User: The target is a carrier domain-containing protein from Streptomyces.

Target sequence: MDARDSGVNRAQKQPSDADRLVVVITDAWEQVLGHHDFGLDDWFFDVGGDSLQLIRVHAILSRELPSWNITISDLYTYPSINDLIPVLSKEPEDGSAEEASAHAPA

Starting minibinder sequence: PSEKEIEKAFLKDLSKELKGYDDKEGEKLFKDLKKAKSDKEMEKILLKTLPKIEKEDAKVYVKMLKENENDEEYVMVLAKVFWKLYN

All structures and changes in binding discussed here are computed predictions rather than experimental observations.

What happens with Y61H and F82V in the binder?

Reply: Y61, in helix 4, rests against target I55 and A59, while F82, in helix 5, meets I55. The predicted effect is negative. H61 only grazes its partners and V82 has no lasting target contact. Thinner hydrophobic cover over I55 is a likely cause, though neither mutation can be blamed individually.

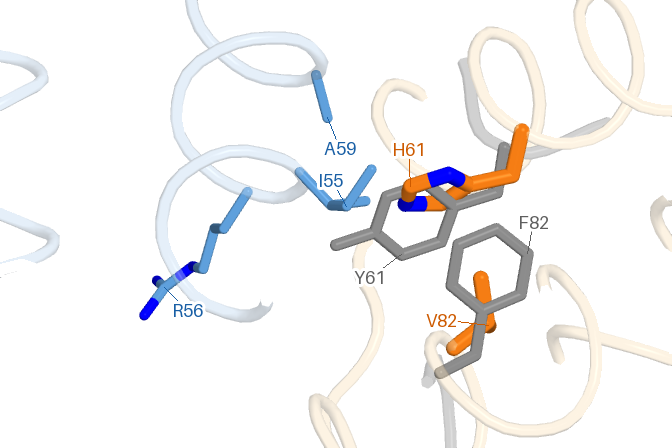
Y61H and F82V beside target I55, R56 and A59, with old side chains gray, new ones orange and target residues blue. Dashes in these pictures mark polar contacts in a single prediction; a bond that most other predictions lack is treated as absent in the text.

User: What about F82H alone, on the starting design?

Reply: This replaces the ring lying against target I55, and is predicted to be severely damaging. The variant has no reliable bound pose. Histidine is smaller and more polar than phenylalanine, so it probably suits this nonpolar spot poorly.

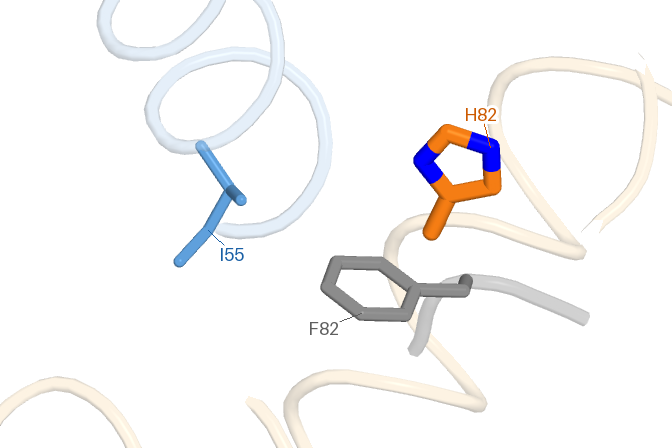
F82H next to target I55.

User: How does F10Q fare?

Reply: F10, in helix 1, nestles among target S51, L54, I55, I72 and Y76. The predicted effect is strongly negative, and the binder's placement becomes uncertain. A polar amide presumably cannot replace a broad ring in this largely hydrophobic patch.

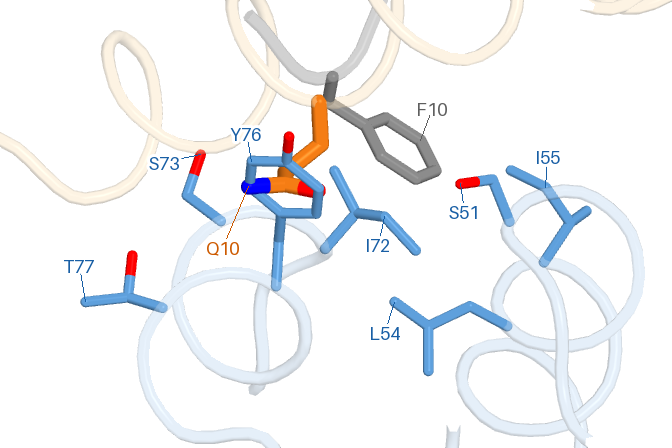
F10Q overlaid on the earlier pose, among target S51, L54, I55, I72 and Y76.

User: And V60A?

Reply: V60, in helix 4, touches target A59 and S62. The mutation is predicted to be tolerated, with essentially no change. Alanine keeps only A59, suggesting that the S62 contact adds little by itself. The starting sequence remains the best design so far.

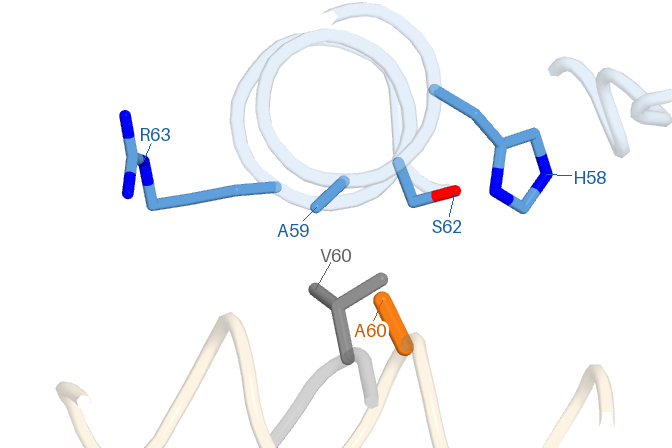
V60A facing target H58, A59, S62 and R63.

User: What do A9E and F10N do together?

Reply: A9, in helix 1, leans on target Y76, at the edge of the patch F10 fills. The pair is predicted to be damaging. No dependable pose emerges. Adding a charge and an amide to a nonpolar contact may be responsible, but that does not explain why the loss is milder than with F10Q.

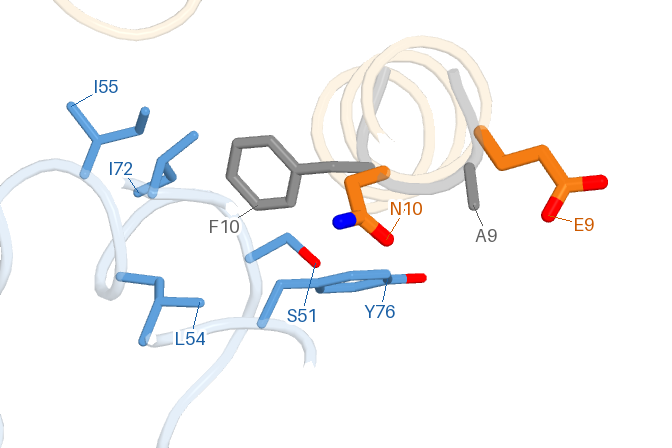
A9E and F10N overlaid on the earlier pose, near target L54, I55, I72 and Y76.

User: What about E7A with F82L?

Reply: E7, in helix 1, just brushes target S73, and F82 lies against target I55. The predicted effect is strongly negative. The new contacts cannot be placed with confidence. Leucine is still hydrophobic, so the shape of the phenylalanine ring may matter, although E7A could also contribute.

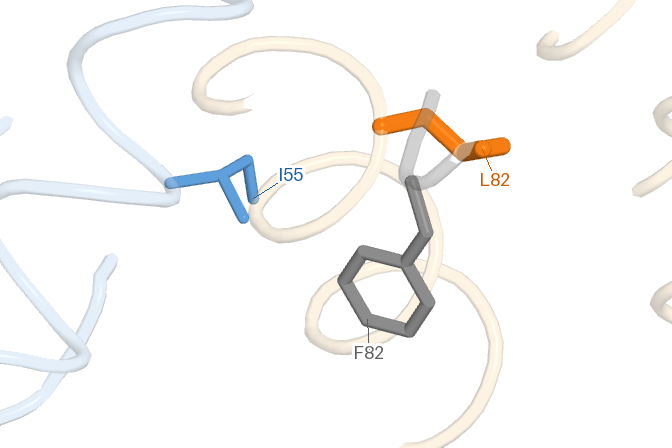
F82L overlaid on the earlier pose, beside target I55.

User: How does V60I compare?

Reply: Here the valine against target A59 and S62 grows by one carbon. This is predicted to be advantageous, and the variant becomes the best design so far. I60 keeps both partners and also reaches target R63, probably filling more space along that helix.

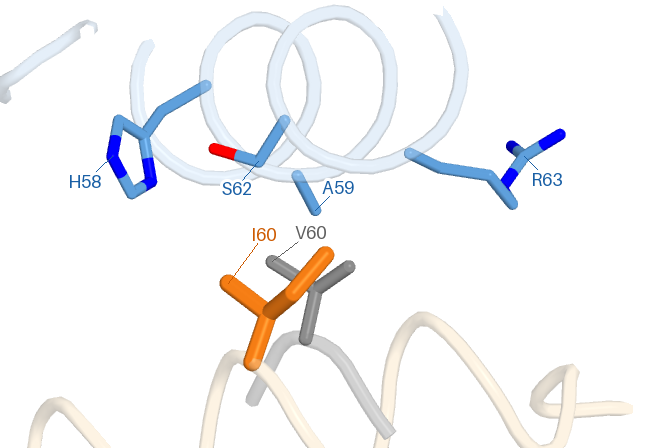
V60I facing target H58, A59, S62 and R63.

User: With I60 in place, what about L14I and F82H?

Reply: L14, in helix 1, sits against target S51 and L52, and F82 against I55. The combination is predicted to be highly damaging, leaving no trustworthy pose. F82H already behaved this way alone, so little can be learned about L14I.

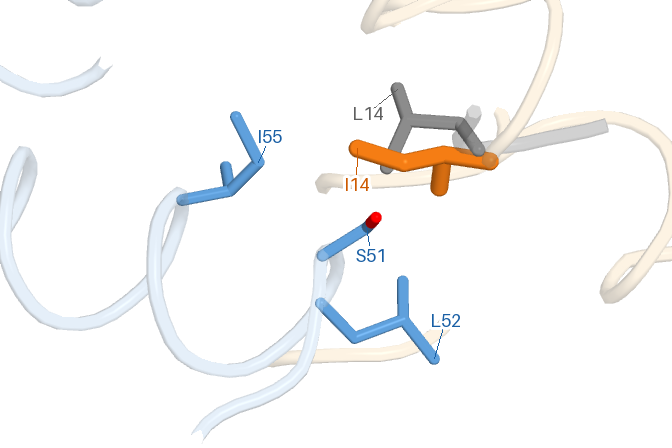
L14I near target S51, L52 and I55.

User: What follows from E3K and I6L?

Reply: Both lie in helix 1, where E3 touches target S73, and I6 touches S73 and Y76. Their predicted effect is negative. K3 only skims target S73 and D74, while L6 shifts to T77. Elsewhere, binder D57 loses target A59 and binder F82 loses target I55, which suggests that the binder sits differently.

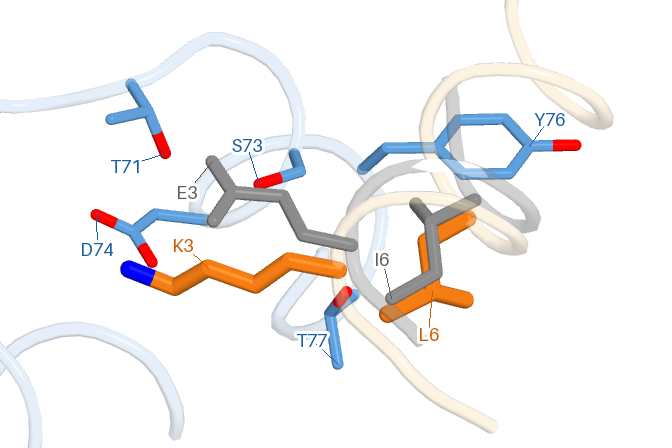
E3K and I6L near target S73, D74, Y76 and T77.

User: And E3R with L14F?

Reply: E3 contacts target S73, and L14 contacts target S51 and L52. This variant is predicted to be very damaging, and its binding arrangement is unresolved. A rigid ring may be too bulky at position 14, but the arginine's share is unknown.

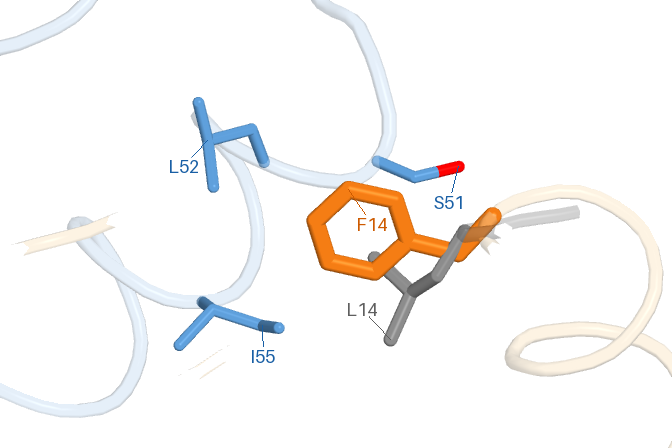
L14F near target S51, L52 and I55.

User: What about E3K with E72P?

Reply: E3 again starts against target S73, while binder E72, in helix 5, makes no consistent target contact. The predicted effect is positive, so both mutations join I60 in the best design so far. K3 only brushes S73 and P72 stays off the target, so the contacts do not explain the gain.

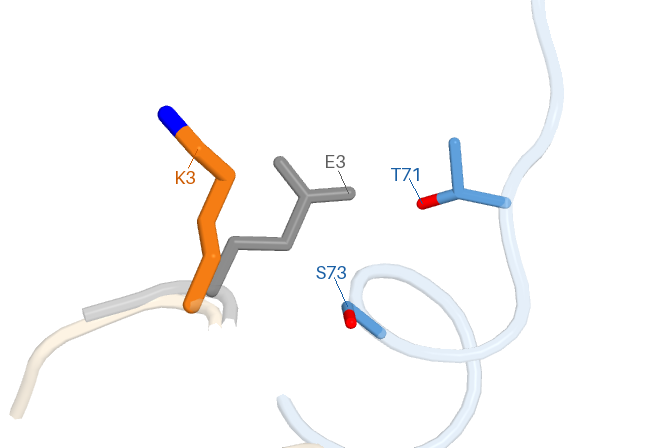
E3K beside target T71 and S73.

User: What does L85I do to that design?

Reply: L85, in helix 5, spans target L52, I55 and R56. The mutation is predicted to be damaging. I85 keeps I55 and R56 but loses L52, although binder I60 regains a contact with target R63 that had lapsed. Branching closer to the backbone probably leaves isoleucine less able to reach L52.

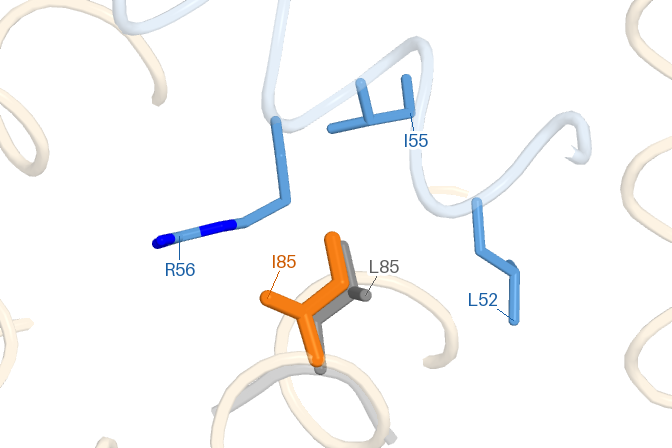
L85I against target L52, I55 and R56.

User: How about I60L and Y74Q?

Reply: I60 rests on target A59 and S62, and binder Y74, in helix 5, lightly touches target I72. The predicted effect is strongly negative. L60 trades A59 for target H58 while keeping S62, and Q74 has no stable contact. Binder Y61 also loses target I55 and A59, and binder E17 loses target L52. This wider loosening may explain the loss, though either mutation could cause it.

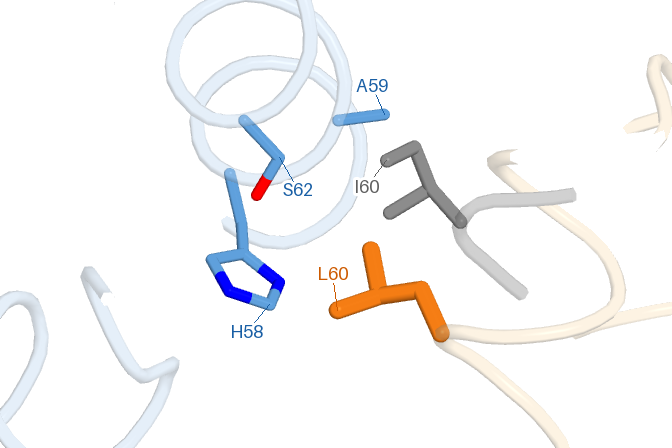
I60L facing target H58, A59 and S62.

User: What happens with S15E and E56R?

Reply: S15, in helix 1, has no regular target partner, and binder E56, in helix 4, lies against target R63. The pair is predicted to be advantageous, and both carry forward into the best design so far. E15 stays clear of the target, while binder R56 still lies against R63, now bringing like charges together. That would ordinarily be unfavorable, so the contacts leave the gain unexplained, and neither mutation can claim it.

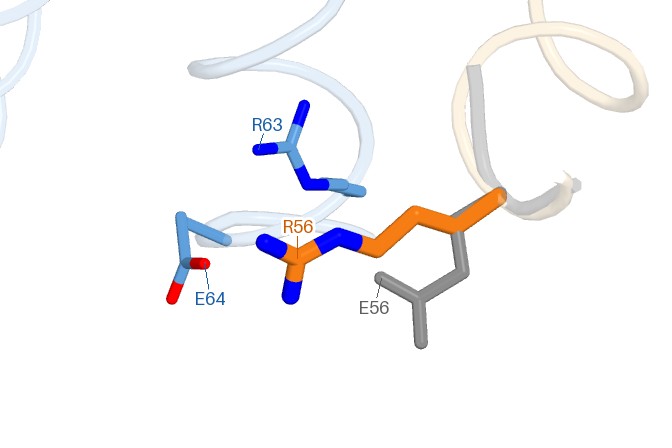
E56R near target R63 and E64, with the old binder overlaid on the new pose.

User: What about A9I with Y61F?

Reply: A9 meets target Y76, and Y61 meets target I55 and A59. Together the mutations are predicted to be severely damaging. Both new side chains keep the same partners, so the contacts offer no clear reason.

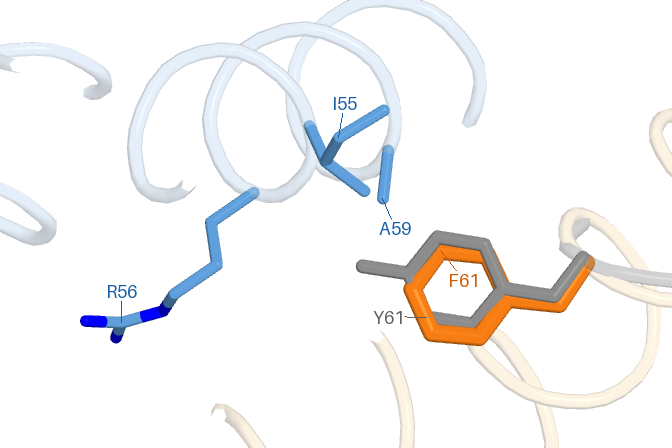
Y61F, from the variant with A9I, beside target I55, R56 and A59.

User: And Y61F by itself?

Reply: This removes only the hydroxyl from the ring against target I55 and A59. The predicted effect is negative, though less so than with A9I, which suggests that enlarging A9 adds a cost. F61 retains both contacts. The hydroxyl seems useful, but they do not show why.

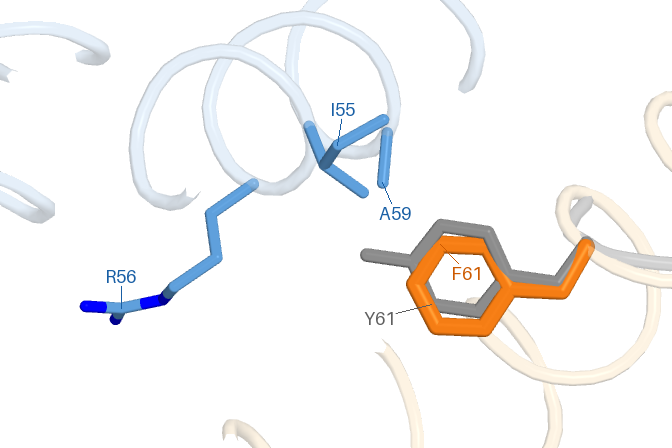
Y61F alone beside target I55, R56 and A59.

User: What does F10Y do?

Reply: It adds a hydroxyl to the ring among target S51, L54, I55, I72 and Y76. This is predicted to be damaging. Y10 keeps those neighbors and hydrogen bonds to the S51 backbone, and binder M64 and F82 gain contact with I55. However, binder D13 loses its backbone hydrogen bond to S51, and binder E17 stops packing against target D50. The hydroxyl may displace a more favorable polar arrangement.

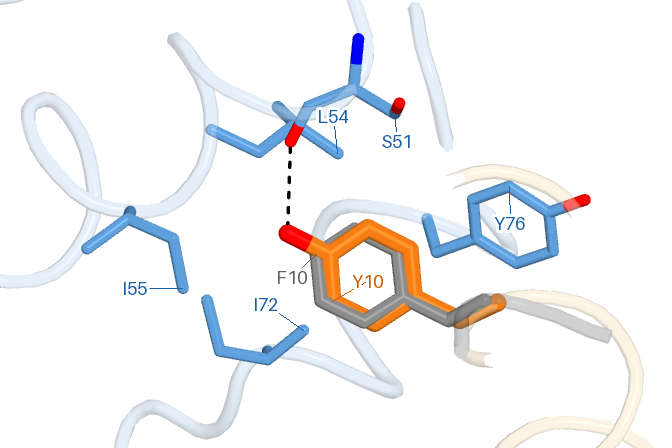
F10Y among target S51, L54, I55, I72 and Y76.

User: Which design is best overall?

Reply: It carries E3K, S15E, E56R, V60I and E72P. Its predicted binding is far better than that of the starting design, and its interface is modelled with confidence.

Final sequence: PSKKEIEKAFLKDLEKELKGYDDKEGEKLFKDLKKAKSDKEMEKILLKTLPKIEKRDAKIYVKMLKENENDPEYVMVLAKVFWKLYN

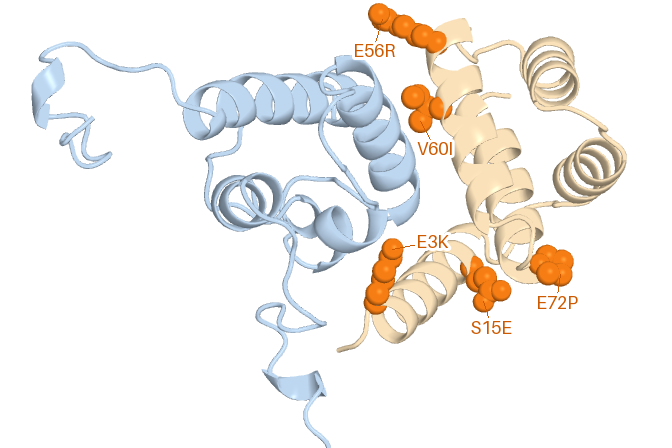
The final complex, with the target pale blue, the binder pale orange and side chains that differ from the start as orange spheres.

User: What does this target want from a binder?

Reply: The predictions favor closely fitted hydrophobic cover over target L52, I55 and A59, extending to I72 and Y76. On the binder, that means phenylalanine at 10, tyrosine at 61, leucine at 85 and isoleucine at 60. Phenylalanine at 82 is also favored, although its contact with target I55 comes and goes. Keeping binder I6, a small A9 and L14 looks sensible, on evidence from paired mutations only.

Around this core, binder D13 hydrogen bonds to target S51 and Y76, and binder D57 forms a salt bridge with target R63. Binder M64 meets target H58, and binder V81 and K84 help cover target L52. No variant tests these positions. The pairs E3K with E72P and S15E with E56R are favored without a clear structural reason.

The predictions argue against polar replacements for the core rings, and for caution even with similar side chains: adding a hydroxyl at 10, removing one at 61 or moving a branch at 85 each weakens predicted binding.